A minibinder for a Xanthomonadales integrase DNA-binding domain

A lysine projecting from a helix was the landmark of this site on an integrase DNA-binding domain-containing protein from Xanthomonadales. An arginine, a leucine and a threonine shared its helix, and two nearby loops each carried a glutamate.

Target sequence: MSSALTKRIVLTAEPRDRPYELRDAQVRGLILRVQPSGHKAWIVTWAHGKRRTLGSVEHLTLDQARDQARQAVAEYVQSGLPALAKTKPTSCDVQIARPRMQCL

Starting binder: SDLMMVRELERLVEEELAKARDDPDDAVEKIMIMAMRMARYSPFMRRLHRAFRRVLKEYPGVKDAVREQLRVVRRFRREAERAANQ

Structure prediction before any mutation:
Amino acid sequence: MSSALTKRIVLTAEPRDRPYELRDAQVRGLILRVQPSGHKAWIVTWAHGKRRTLGSVEHLTLDQARDQARQAVAEYVQSGLPALAKTKPTSCDVQIARPRMQCL
Amino acid sequence: SDLMMVRELERLVEEELAKARDDPDDAVEKIMIMAMRMARYSPFMRRLHRAFRRVLKEYPGVKDAVREQLRVVRRFRREAERAANQ
């Protein structure tokens, strides 16, 4: 019974007394979570009880959130984990620095 | 300051209204994201963001909504100018 989110729905969603969630019909697993404070965050879920926060509406558009949600689900299917944070994907210029040895 | 933020937001609204309407939902999104960011910094800007949100609910057409947002932001700019001249 859910419909696809639209930019208007996201931008006009009002805070309520308790946190609530709106599911996207276009990308299964993408959720908009609205806090009573008015803060809005994108969440991706790939299994019951499994979720990860993608970022806030201030930083991710609906299209970007959909892309990231699709990517996270695809990575989970392949590796069993959601997409990892990508802090320095283009650090190849540092020849001696091995990110996997320096990353915690 | 409130005055600097409302002037910058007015500039964005004017710019988006002047664009060709091939992708009208992008204009609303840019405007609302900027207003939302500014709302974190002052109650004045929070009130303006709320007013913009009401406009989107009342004006389903994107062009009409952005035109009304321009009227709203200009009203808030005049309010901020009066406050700055105290």

The structures and the effects on binding all came from computation, and none was measured.

In the starting model, the binder's second helix met target Lys7 through Asp25, Asp26 and Glu29, Leu11 through Met32, and the loop around Glu58 through Ile33, Met36, Arg37 and Arg40. Its third helix and the following loop faced target Arg8, Thr12 and Glu14. Each variant was made from the current lead and compared with it, and only replacements that ranked higher were carried forward.

1. Binder Glu29 to Asp, in the second helix, ranked far lower than the starting design. Glu29 had formed a salt bridge with target Lys7 and rested against Thr61, whereas the variant could not be placed reliably on the target. Aspartate keeps the charge but is one methylene shorter, which suggested that reach mattered here.

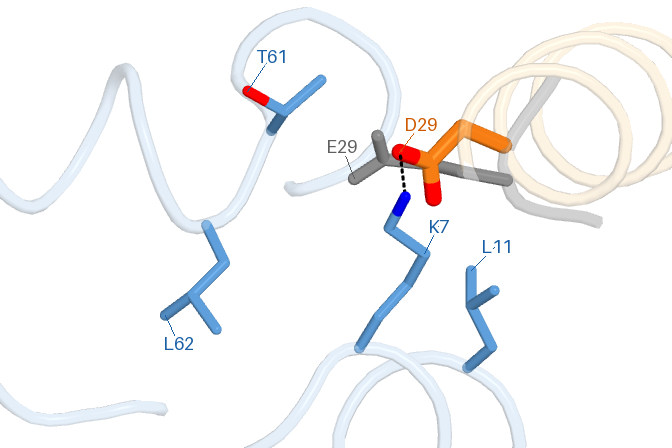
Binder Glu29 to Asp, with the old side chain in gray, the new one in orange, and target Lys7, Leu11, Thr61 and Leu62 in blue. Dashes in these pictures mark polar contacts in a single prediction; a bond that most other predictions lack is treated as absent in the text.

2. Predicted affinity fell sharply with binder Leu56 to Glu, in the third helix. The leucine had lain against target Thr12 while its backbone hydrogen-bonded to Arg8. With glutamate no convincing binding mode emerged, perhaps because a carboxylate is costly to shield from water where a hydrocarbon had fitted.

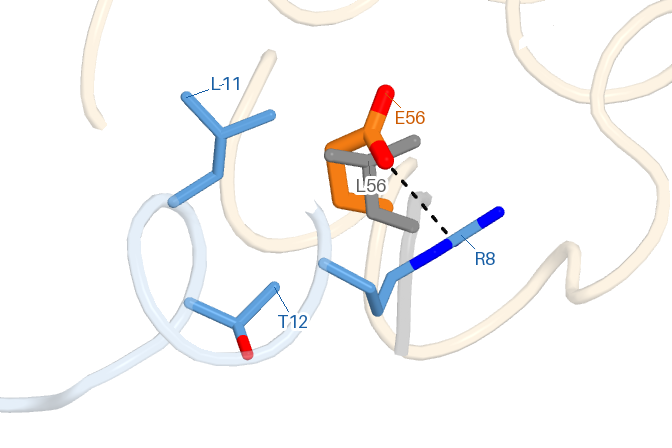
Binder Leu56 to Glu, beside target Arg8, Leu11 and Thr12.

3. Binder Ala51 to Glu left predicted binding essentially unchanged and was not kept. Neither side chain made a lasting target contact from this third-helix position, which probably explained why the added charge was tolerated.

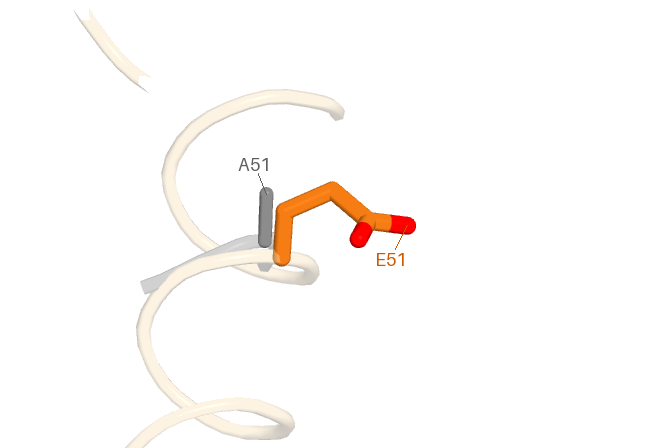
Binder Ala51 to Glu, with no target residue near enough to draw.

4. With binder Met36 to Arg, the design scored far below the current lead. This second-helix methionine had covered target Val57 and Glu58, and the variant had no dependable docked arrangement. Although Glu58 offered an opposite charge, the surface by Val57 seemed to need a nonpolar partner.

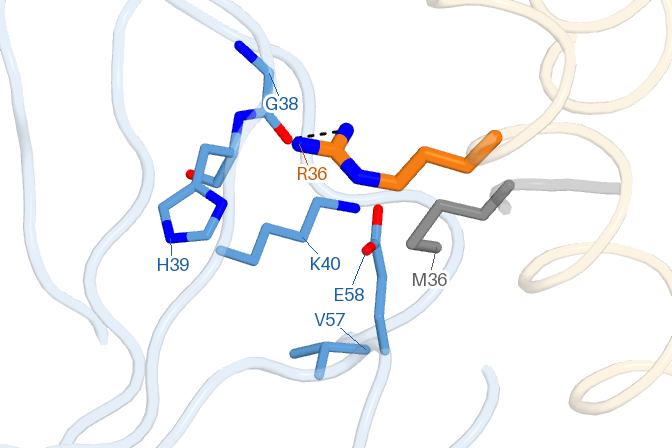
Binder Met36 to Arg, with target Gly38, His39, Lys40, Val57 and Glu58.

5. Binder Ala65 to Leu, in the fourth helix, reduced predicted binding. Both residues only grazed target Arg8. Elsewhere, binder Leu56 gained contact with target Leu11, while binder Arg53 lost its packing against target Glu14. The extra bulk may have nudged the third helix.

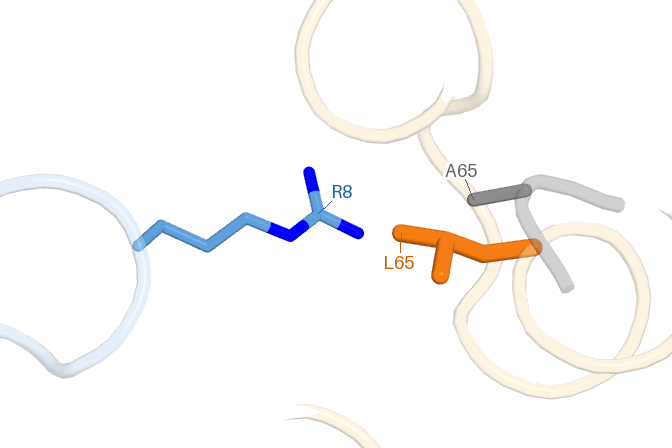
Binder Ala65 to Leu, near target Arg8.

6. Binder Ile33 to Arg, in the second helix, was expected to reduce affinity. Isoleucine had touched only target Glu58. Arginine kept that contact, reached His59 and hydrogen-bonded to the backbone of Val57 and Glu58, but binder Arg37 no longer packed against Glu58. Crowding arginines a helical turn apart may have cost more than the new bonds returned.

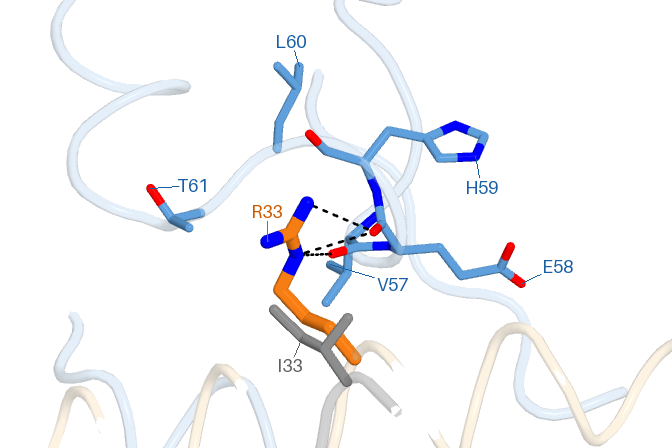
Binder Ile33 to Arg, against target Val57 through Thr61.

7. Binder Ile33 to Met ranked higher and became the current lead. Where isoleucine had met target Glu58, methionine lay along His59, Leu60 and Thr61. A flexible, uncharged chain plausibly followed this loop better than a branched or charged one. Binder Asp23 also gained a salt bridge with target Lys7, while binder Arg53 came close to the like charge of target Lys40.

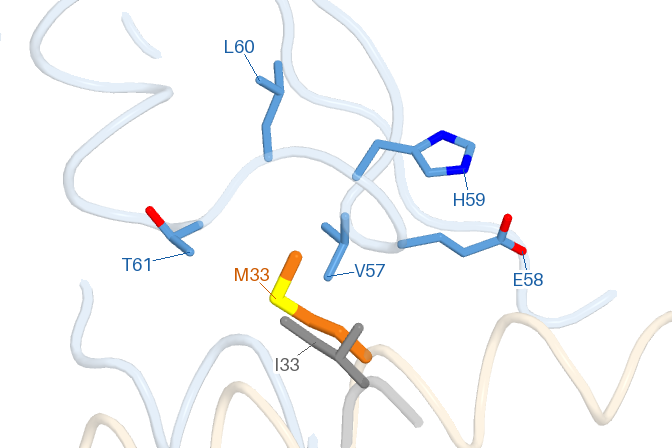
Binder Ile33 to Met, against target Val57 through Thr61.

8. Predicted binding was greatly reduced by binder Glu29 to Arg. In the current lead, the glutamate paired with target Lys7, touched Leu11 and Thr61, and hydrogen-bonded to the backbone of Leu62. The variant gave no trustworthy complex. Arginine would be expected to repel Lys7, and together with the aspartate result this pointed to a need for both negative charge and length.

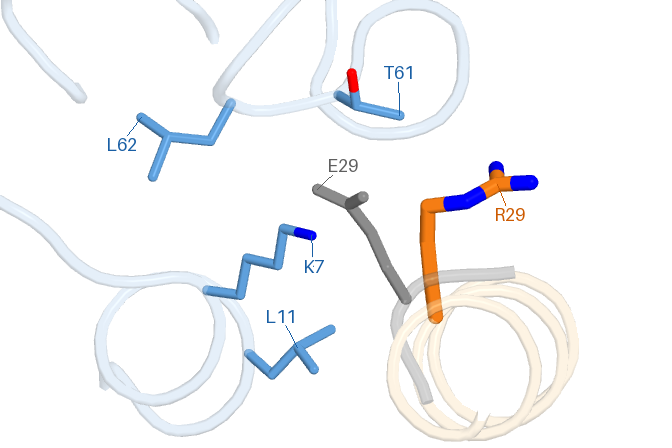
Binder Glu29 to Arg, with target Lys7, Leu11, Thr61 and Leu62.

9. Predicted affinity rose with binder Val66 to Ile, which was carried forward alongside Met33. This fourth-helix position had no persistent target contact before or after, and the salt bridge from binder Asp23 to target Lys7 disappeared. The contacts did not explain the gain, though better packing within the binder was a possibility.

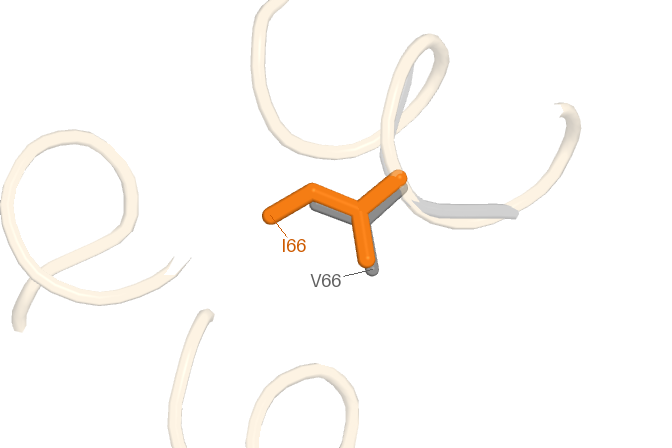
Binder Val66 to Ile, with the old binder laid onto the new pose and no target residue close enough to draw.

10. Binder Ala18 to Pro scored below the current lead. Neither residue engaged the target from this position in the first helix. Proline lacks the amide hydrogen that helical bonding requires, so the loss probably came through the binder's own fold.

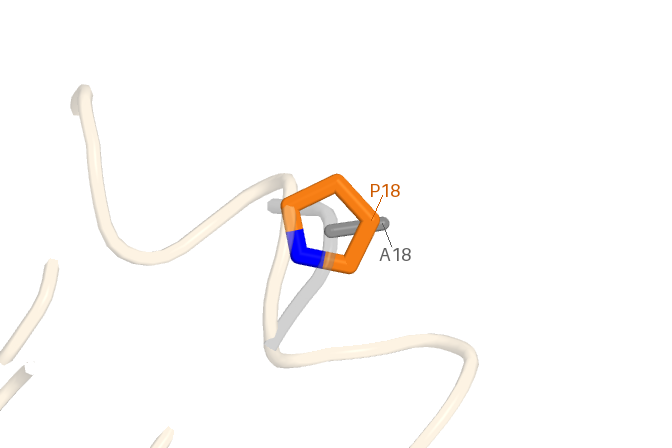
Binder Ala18 to Pro, with no target residue within drawing range.

11. The variant with binder Gln69 to Met, in the fourth helix, ranked lower. Neither side chain held a target contact. Binder Leu56 gained packing against target Arg8, and binder Arg53 was no longer close to target Lys40. Both shifts looked favorable, so the contacts left this result unexplained.

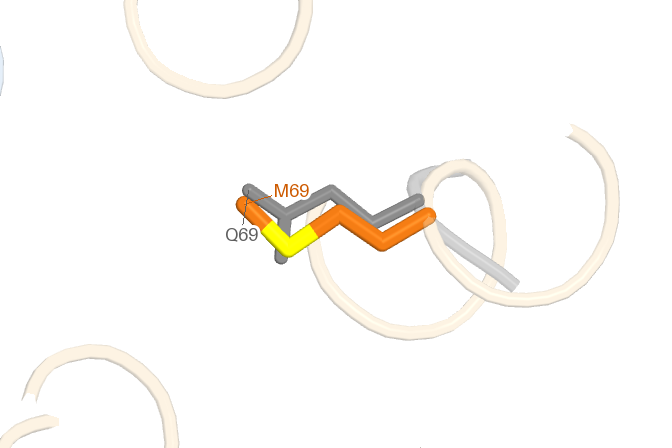
Binder Gln69 to Met, with no target residue close enough to show.

12. Binder Arg37 to Leu, in the second helix, reduced predicted binding. Arginine had hydrogen-bonded to the backbone of target Glu58 and leaned on Glu58 and His59. Leucine retained only the packing with Glu58, and binder Glu29 lost touch with target Leu11. The loop's backbone apparently suited a long hydrogen-bond donor.

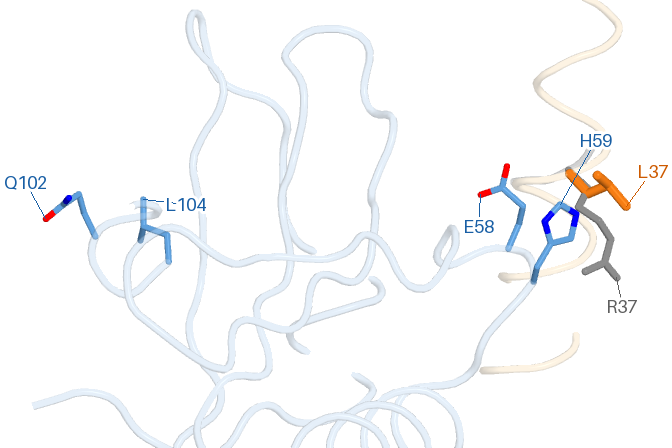
Binder Arg37 to Leu, with target Glu58, His59, Gln102 and Leu104.

13. Binder Pro24 to Ser was expected to enhance affinity, and it joined the current lead. Neither residue steadily contacted the target from the loop before the second helix. Neighboring Asp25, however, gained packing against target Lys7 and a salt bridge with Arg8, while binder Leu56 lost contact with target Leu11. A less constrained loop may have let the aspartate settle by these basic residues.

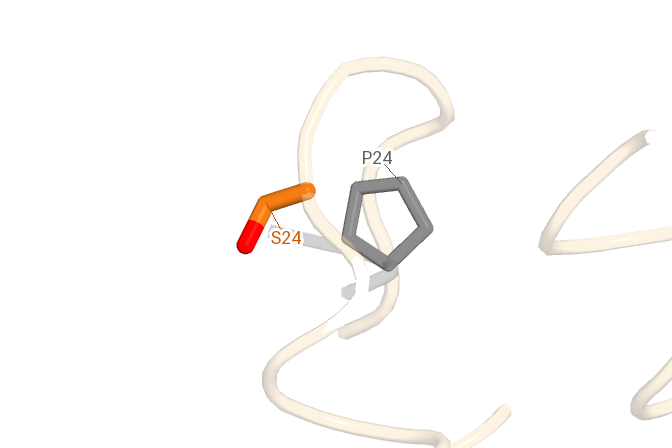
Binder Pro24 to Ser, with the old binder laid onto the new pose and no target residue near enough to draw.

14. Predicted affinity fell with binder Asp25 to Tyr. The ring spread over target Lys7, Arg8 and Leu11, and binder Met36 gained contact with target Glu58. But target Arg8 lost the aspartate's salt bridge and its hydrogen bonds to the backbone of binder Tyr59 and Pro60. Broader packing seemed a poor exchange for that polar network.

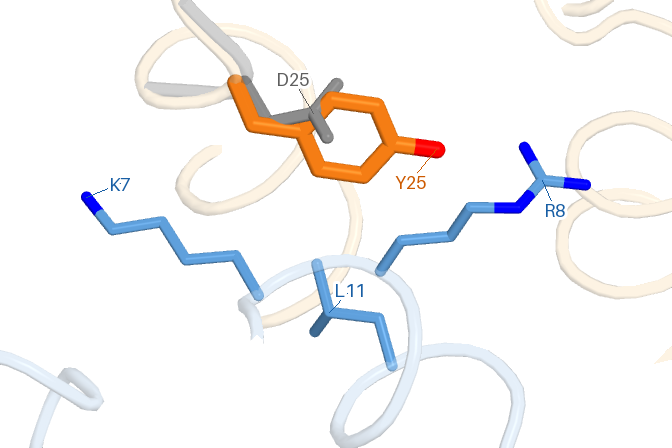
Binder Asp25 to Tyr by target Lys7, Arg8 and Leu11, with the old binder laid onto the new pose.

15. Binder Met33 to Ile, a return to the starting residue, scored below the current lead. Methionine had stretched along target Glu58, His59, Leu60 and Thr61, whereas isoleucine reached only Glu58. This supported the idea that methionine helped by fitting along the loop, even with Ser24 and Ile66 present.

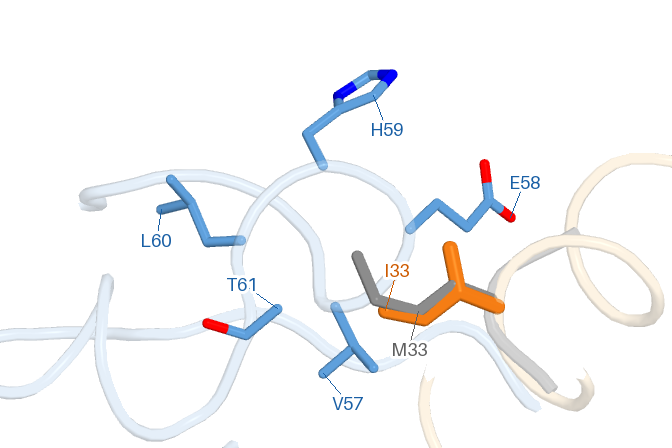
Binder Met33 to Ile, against target Val57 through Thr61.

16. Binder Tyr59 to Asn, in the loop after the third helix, ranked about level with the current lead and was not adopted. The hydrogen bond to target Arg8 persisted, and binder Met36 gained contact with target Glu58. Because that bond used the binder's backbone, the side chain probably mattered little.

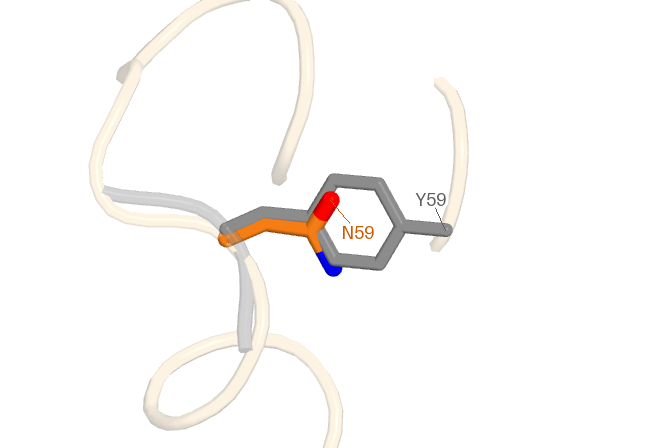
Binder Tyr59 to Asn, with no target residue within drawing range.

The best design was variant 13, which combined Ile33 to Met, Val66 to Ile and Pro24 to Ser. It ranked far higher than the start, and its interface was predicted with confidence.

Final binder: SDLMMVRELERLVEEELAKARDDSDDAVEKIMMMAMRMARYSPFMRRLHRAFRRVLKEYPGVKDAIREQLRVVRRFRREAERAANQ

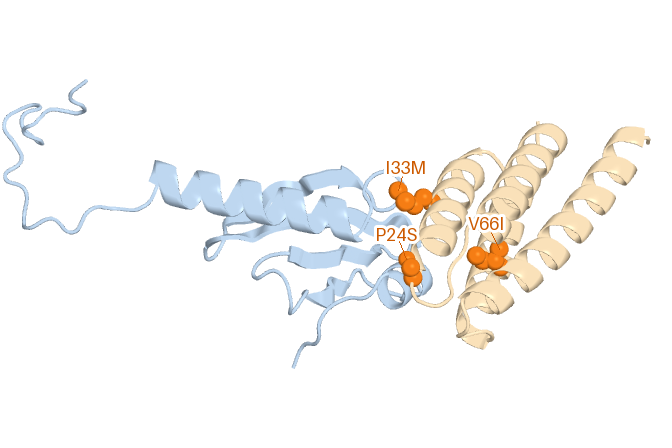
The whole final complex, with the target in pale blue, the binder in pale orange and side chains that differ from the start as orange spheres.

Overall, the predictions favored acidic binder residues facing target Lys7 and Arg8: Asp25, Asp26 and especially a full-length glutamate at position 29. They favored nonpolar side chains at binder positions 36 and 56, against target Val57 and Thr12 respectively. Along the target's Glu58 loop they preferred a flexible methionine at 33 and a hydrogen-bonding arginine at 37. Binder Met32 on target Leu11, and the salt bridges from binder Arg40 to target Glu58 and from binder Arg53 and Lys57 to target Glu14, were modelled but never tested by replacement.

Away from direct contact, the predictions favored binder Ser24 and Ile66 and disfavored Pro18, Leu65 and Met69. At the interface, they argued against trading the polar network around target Arg8 for aromatic bulk, and most strongly against shortening binder Glu29, reversing its charge, or putting charged residues in place of Met36 or Leu56.